# Fitting an antibody to a helical patch on an AsnC family protein

A tryptophan stood out on the helical surface of the target, an AsnC family protein, with a run of glutamates and an arginine just beyond it. In the starting design, an antibody Fv, the light chain (VL) lay against the tryptophan while two loops of the heavy chain (VH) met the charged stretch.

Target sequence: MSRSSPQGWKAEVATTLRAIQEVRQTCDNTELATVKHARKAGLSWAEIATALGVSRQAVWERWHEIDETLPKNDQWGPSALNDTASAGSAATDSSSA

Starting design: VH: QVQLVQSGAEVKKPGASVKVSCKASGYTFTNHGMHWVRQAPGQGLEWMGYINRVGGKTKYAQNFQDRVTMTRDTSISTAYMELSRLRSDDTAVYYCARALGYSSSGGMGYWGQGTTVTVSS VL: DIVMSQSPSSLSASVGDRVTITCKSSQSLYLSEISKYMLAWYQQKPGKSPKLLIYWASKLQSGVPDRFSGSGSGTDFTLTISSLQPEDFATYYCQQLYSGSTFGQGTKLEIK

Each step below compared a variant with the parent, meaning the best design up to that point. All structures and changes in binding came from prediction, and none was measured. Numbering runs sequentially along each chain, without an antibody numbering scheme. Binder residues are marked VH or VL, and unmarked residues belong to the target.

## The middle of CDR-H3

Step 1 was VH S103R. With this substitution, the binder was predicted to bind the target worse. In the parent, VH Ser103 hydrogen-bonded to Glu61 through both its backbone and its hydroxyl, and rested against Glu65. Arginine might seem a natural partner for two glutamates, but the variant could not be placed reliably on the target. Its long side chain may have lacked room.

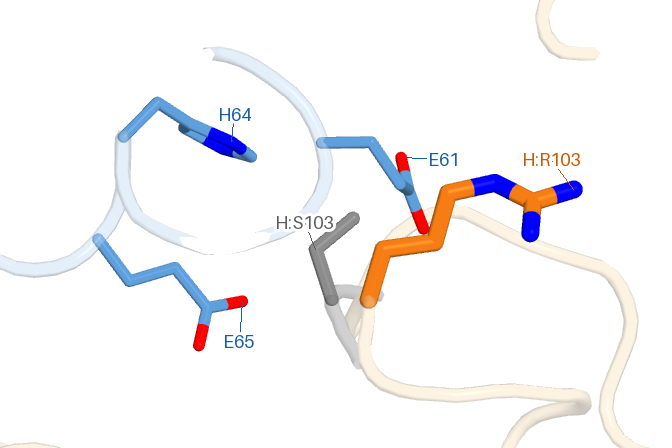
VH S103R overlaid on the parent's pose, with the old side chain in gray, the new one in orange and the target's Glu61, His64 and Glu65 in blue. In every panel, a dashed line is a polar contact in that particular model; the text goes by what most predictions agree on, which may be fewer bonds.

Step 2 tried VH S103T, and the predicted effect on affinity was detrimental. Threonine keeps serine's hydroxyl and adds only a methyl group, yet this variant also gave no trustworthy binding geometry. A hydroxyl alone was apparently not enough, perhaps because branching beside the backbone disturbed the approach to Glu61.

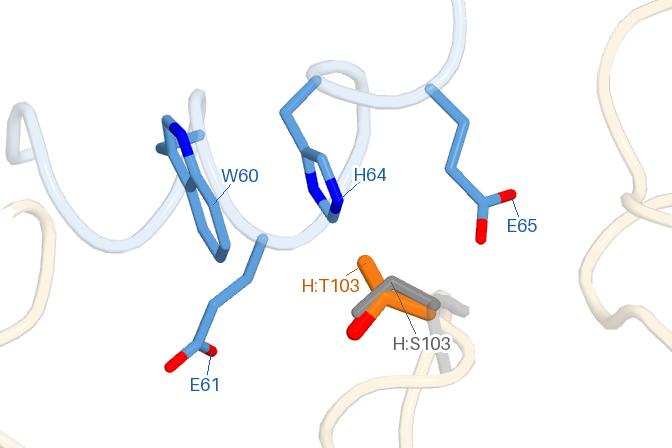
VH S103T beside the target's Trp60, Glu61, His64 and Glu65.

In step 3, the binder with VH S103H was a weaker predicted hit than the parent. Histidine can form hydrogen bonds, but again no dependable complex emerged. All three replacements were larger than serine, which suggested a tight space, and VH Ser103 stayed.

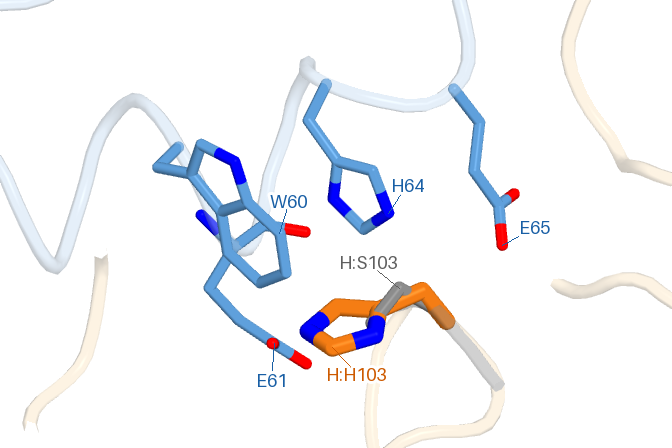
VH S103H overlaid on the parent's pose, near the target's Trp60, Glu61, His64 and Glu65.

## CDR-L1 and the tryptophan

Step 4 introduced VL L31E, with which the binder was expected to bind better. Both the old leucine and the new glutamate lay against Trp60, as glutamate's methylene groups can touch a ring while its charge stays in water. The pose shifted, however: VH Ser103 gained a hydrogen bond to His64, and VL Glu33 came to rest against Trp45. The benefit may have come from this wider resettling. The variant became the parent.

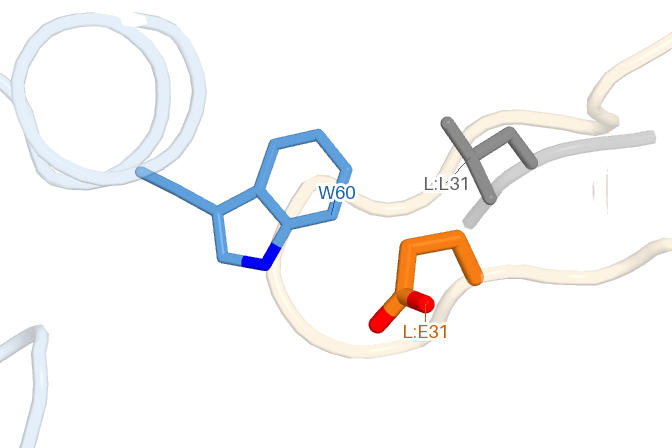
VL L31E next to the target's Trp60.

## Around the charged stretch

For VH K59M in step 5, no real effect on affinity was expected. VH Lys59 had formed a salt bridge with Glu68 in the starting design, but had no consistent partner in the shifted parent. Methionine only grazed Glu68, so little was lost or gained, and the lysine was retained.

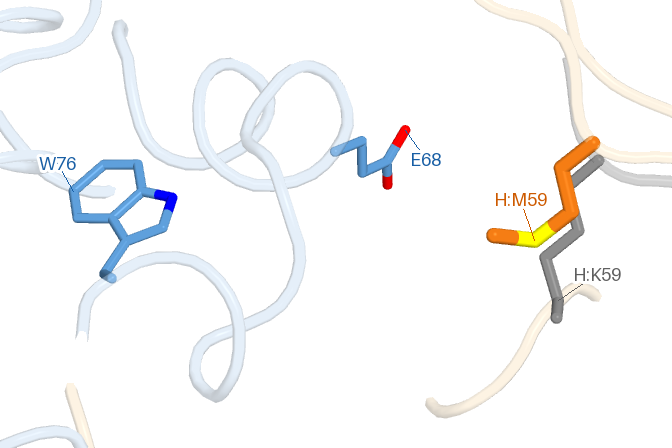
VH K59M with the target's Glu68 and Trp76.

The binder with VH N52D, step 6, was a weaker hit than the parent in the prediction. VH Asn52 had leaned on Glu65 and hydrogen-bonded to Glu68. Aspartate has nearly the same shape, but lacks the amide donor, and it brought a negative charge close to Glu65. Nearby VH Val54 also lost its contact with that glutamate. Repulsion from the acidic surface was a likely cause, and the substitution was dropped.

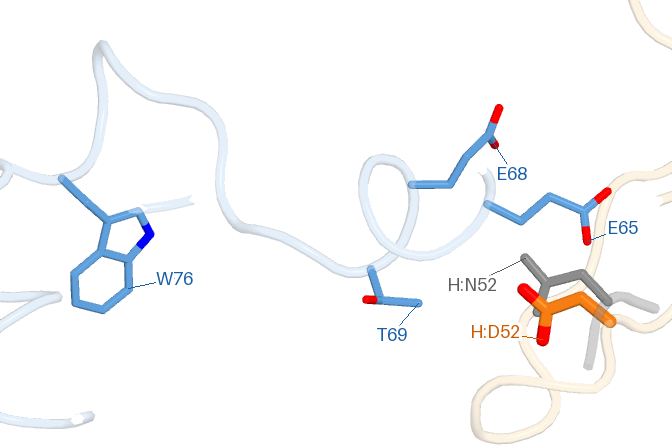
VH N52D among the target's Glu65, Glu68, Thr69 and Trp76.

Step 7 combined VH Y50W/VL W56E. With both made, the binder was predicted to bind about equally well. VH Tyr50 had hydrogen-bonded to Glu68, which the tryptophan merely brushed. VL Trp56 had covered Gln57 and Glu61, whereas the glutamate hardly reached Gln57. The thinner contacts did not explain the unchanged outcome, and neither substitution was kept.

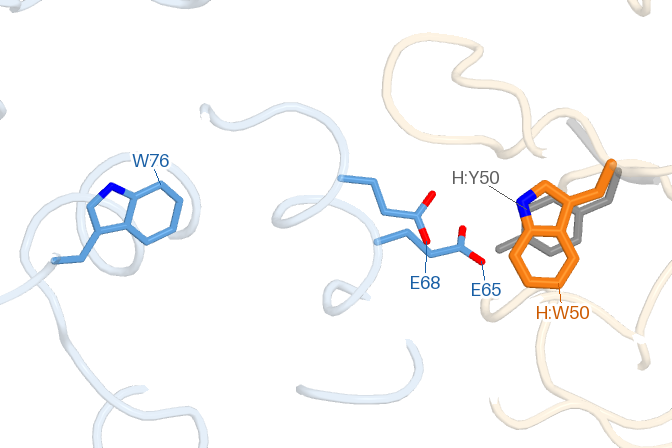
VH Y50W with the target's Glu65, Glu68 and Trp76.

Step 8 made VH Y102E, and its computed effect on affinity was negligible. The tyrosine had rested against Arg62, and glutamate kept that contact while adding a salt bridge. An ion pair at a protein surface often barely repays the cost of shedding water, which may have been the case here. The parent kept its tyrosine.

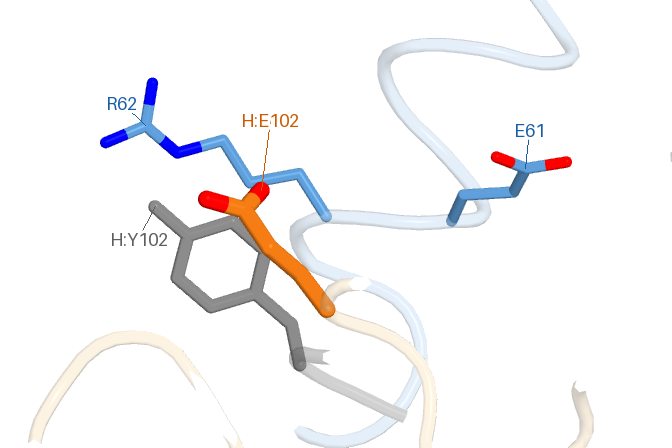
VH Y102E beside the target's Glu61 and Arg62.

## Packing by CDR-H2 and CDR-H3

In step 9, the binder with VH V54I/VL M38L was a stronger predicted hit than the parent. VH Val54 had touched Glu65, Ile66 and Thr69, and isoleucine, one carbon larger, also reached Trp63. At VL position 38, methionine and leucine alike only skimmed Trp60. Elsewhere, VH Tyr102 gained contact with Glu61, and VH Asn52 stopped leaning on Glu65. The added nonpolar packing made isoleucine a plausible contributor, but the step could not separate the two substitutions. Both were carried forward.

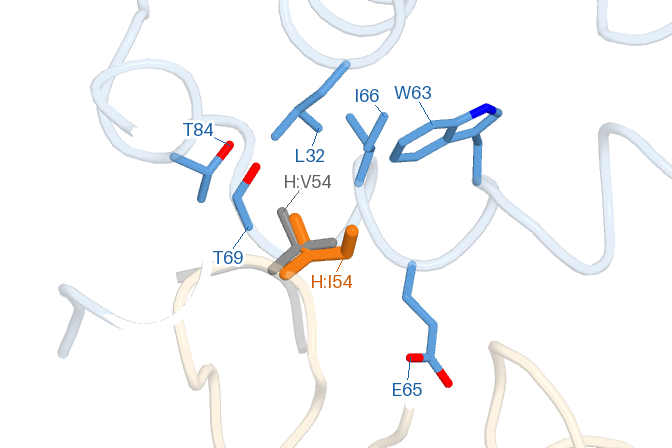
VH V54I, with the old binder overlaid on the new pose, among the target's Leu32, Trp63, Glu65, Ile66 and Thr69.

When VH I54Q was made in step 10, the binder was predicted to bind worse. Glutamine still touched Glu65 and Ile66 but gave up Trp63 and Thr69. A flexible chain ending in a polar amide probably suited this partly greasy patch less well than isoleucine, which stayed.

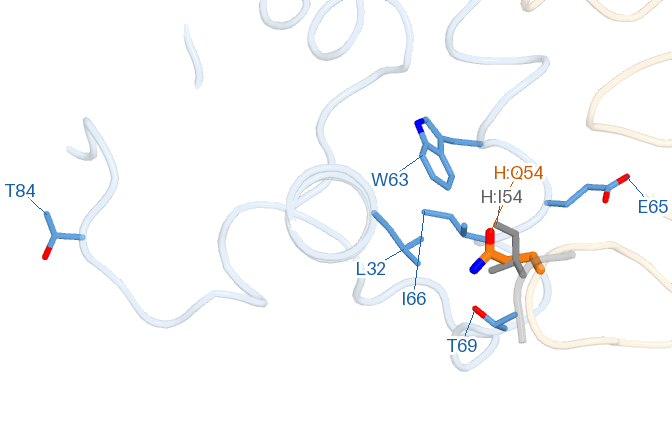
VH I54Q facing the target's Leu32, Trp63, Glu65, Ile66 and Thr69.

Step 11 paired VH I54V/VH S103G, with a detrimental effect on modelled affinity. Valine retained only Ile66 from isoleucine's partners. Glycine made just glancing contact with Glu61 and Glu65, where serine had fitted against both and hydrogen-bonded to Glu61 and His64. VH Tyr102 lost its packing and backbone hydrogen bond with Glu61, and the salt bridge from VH Lys59 to Glu68, present again in this parent, disappeared. Either truncation could have been responsible, and neither was kept.

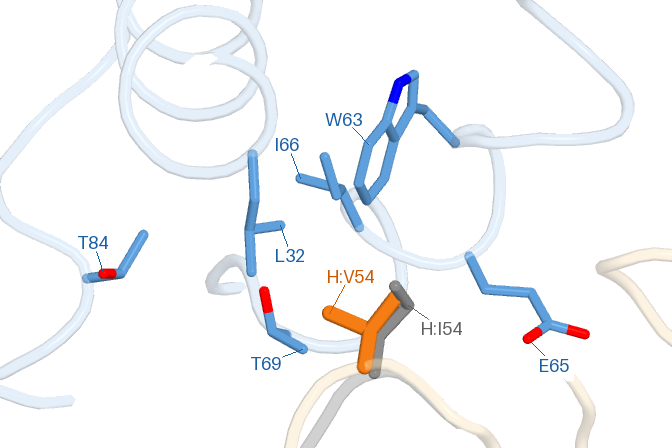
VH I54V with the target's Leu32, Trp63, Glu65, Ile66 and Thr69.

The binder with VH G101L, step 12, was computed to be a stronger hit than the parent. Glycine had scarcely reached Glu61, while leucine settled against it, although VH Ser103 ceased to pack there. Even a charged residue has a hydrocarbon stem that a nonpolar neighbor can cover, and replacing glycine may also have steadied the loop. This variant became the parent.

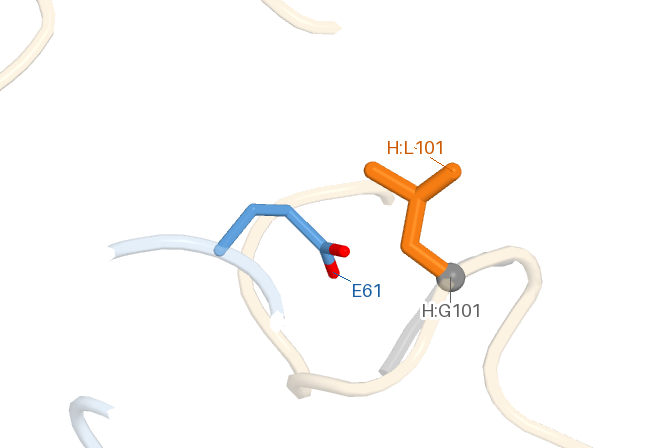
VH G101L beside the target's Glu61.

With VH I54S in step 13, the binder was expected to bind far worse. In this parent, VH Ile54 touched Leu32 as well as Trp63, Glu65, Ile66 and Thr69. Serine reached only Ile66, and the pose shifted. Glu68 lost both its hydrogen bond from VH Asn52 and its salt bridge with VH Lys59. VH Ser103 traded its packing against His64 for packing and a backbone-to-backbone hydrogen bond with Glu61. The spread of changes suggested that isoleucine helped seat the whole CDR-H2 loop, and it was retained.

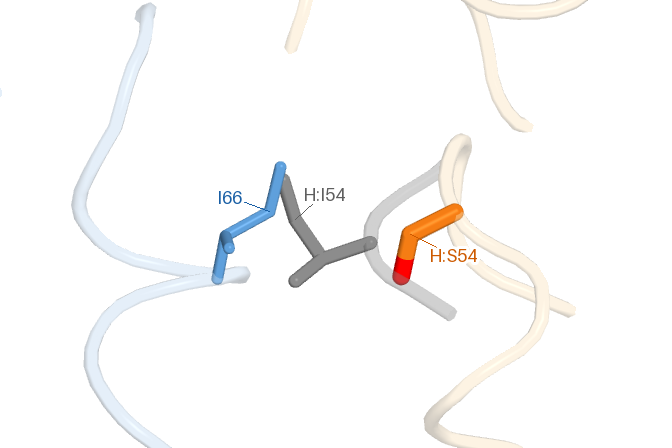
VH I54S near the target's Ile66, with the old binder overlaid on the new pose.

## The heavy-chain loops around Glu61 and Arg62

Step 14 brought VH R53E/VL E31M, and the predicted effect on affinity was severely detrimental. VH Arg53 had lain against Arg62 and Trp63 and hydrogen-bonded to the backbone of Arg62, despite the two positive charges being close. VL Glu31 had rested on Trp60. Reversing the VH charge looked attractive on electrostatics alone, but the variant had no reliable pose, and the blame could not be assigned to either substitution. Both were discarded.

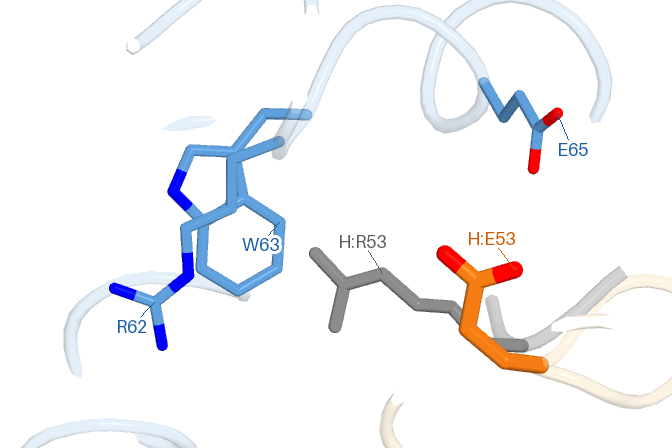
VH R53E overlaid on the parent's pose, with the target's Arg62, Trp63 and Glu65.

In step 15, the binder with VH R53F/VH S105T was a weaker predicted hit than the parent. Phenylalanine preserved the packing against Arg62 and Trp63 but could not supply the hydrogen bond to the target's backbone. Threonine touched Trp60 as serine had. VH Ser103 gained a hydrogen bond to the backbone of Glu61, but VH Asn52 lost its bond to Glu68, and VH Ile54 lost Leu32 and Thr69. The losses clustered in CDR-H2, though a cost from threonine could not be excluded. The parent was unchanged.

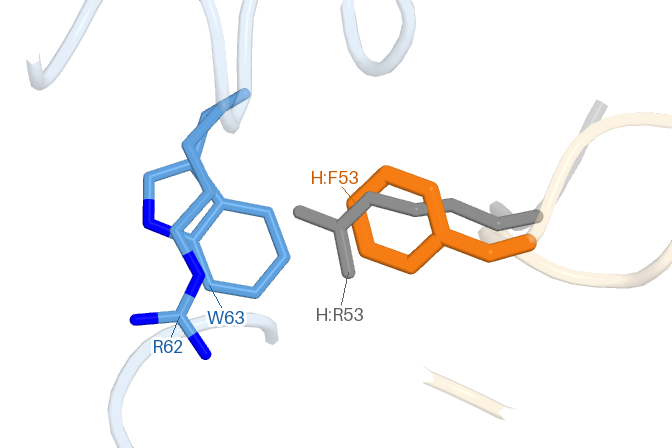
VH R53F against the target's Arg62 and Trp63.

When VH Y50W/VH L101P were made in step 16, the binder was predicted to bind far worse. In this parent, VH Tyr50 touched and hydrogen-bonded to Glu65, and VH Leu101 covered Glu61. Neither replacement held a consistent contact. VH Tyr102 and VH Ser103 both lost their backbone hydrogen bonds to Glu61, and packing against that residue passed from the tyrosine to the serine. Proline restricts the backbone and may have distorted CDR-H3, but neither substitution was tested alone. Both were rejected.

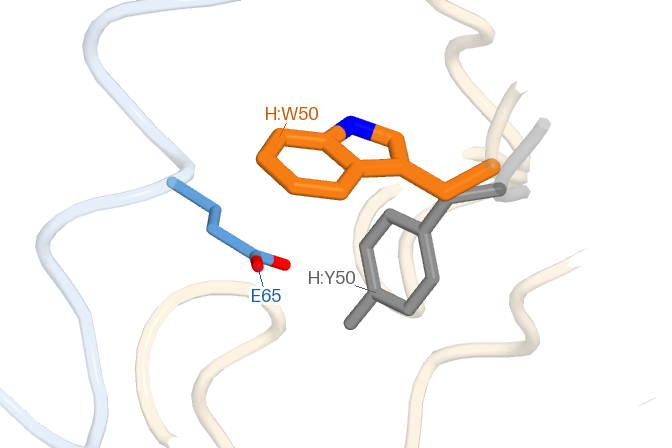
VH Y50W near the target's Glu65.

Step 17 made VH R53Q alone, and the computed effect on affinity was strongly detrimental. Glutamine removed the like-charge pairing with Arg62 and could still donate hydrogen bonds, yet no credible pose was found. Arginine's length may have been needed to lie along Arg62 and Trp63 while reaching the target's backbone. VH Arg53 stayed.

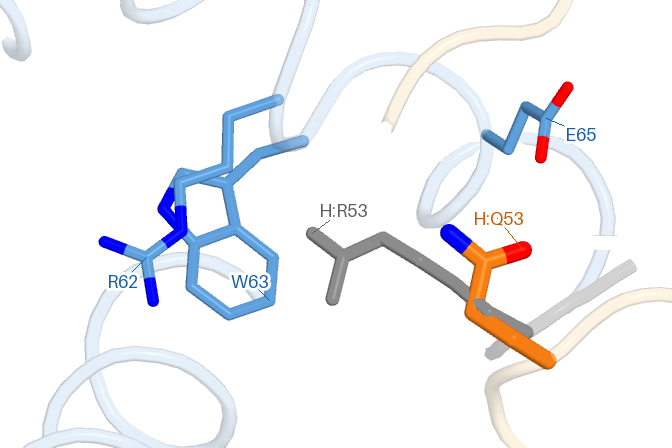
VH R53Q overlaid on the parent's pose, beside the target's Arg62, Trp63 and Glu65.

## The whole interface

The best design overall was the variant from step 12, carrying VH V54I/VH G101L/VL L31E/VL M38L. Its predicted binding was far better than that of the starting design, and its interface was modelled with moderate confidence.

Final design: VH: QVQLVQSGAEVKKPGASVKVSCKASGYTFTNHGMHWVRQAPGQGLEWMGYINRIGGKTKYAQNFQDRVTMTRDTSISTAYMELSRLRSDDTAVYYCARALLYSSSGGMGYWGQGTTVTVSS VL: DIVMSQSPSSLSASVGDRVTITCKSSQSLYESEISKYLLAWYQQKPGKSPKLLIYWASKLQSGVPDRFSGSGSGTDFTLTISSLQPEDFATYYCQQLYSGSTFGQGTKLEIK

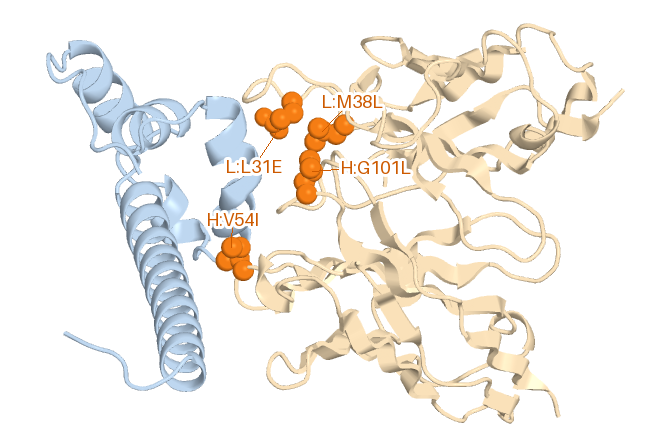
The final complex, with the target in pale blue, the binder in pale orange and the side chains that differ from the start as orange spheres.

In CDR-H2, the predictions favored arginine at VH 53, lying against Arg62 and Trp63, and isoleucine at VH 54, spanning the patch around Leu32, Trp63 and Ile66. Beside Glu65 and Glu68, they preferred a neutral hydrogen-bond donor, asparagine, at VH 52. In CDR-H3, they favored leucine at VH 101 to cover Glu61 and a small serine at VH 103, in a loop whose backbone also hydrogen-bonded to that glutamate. On the light-chain side, VL Glu31, VL Glu33 and VL Ile34 gathered around Trp60, with glutamate preferred to leucine at VL 31.

The predictions disfavored larger side chains at VH 103, polar ones at VH 54, a negative charge at VH 52 and every variant that gave up VH Arg53. Proline at VH 101 and glycine at VH 103 were also suspect, although each appeared only in a pair. Simple charge matching earned nothing at VH 102 and did harm at VH 103. On this surface, the predictions leaned toward side chains that fitted closely and left the hydrogen bonds along the target's helical stretch intact.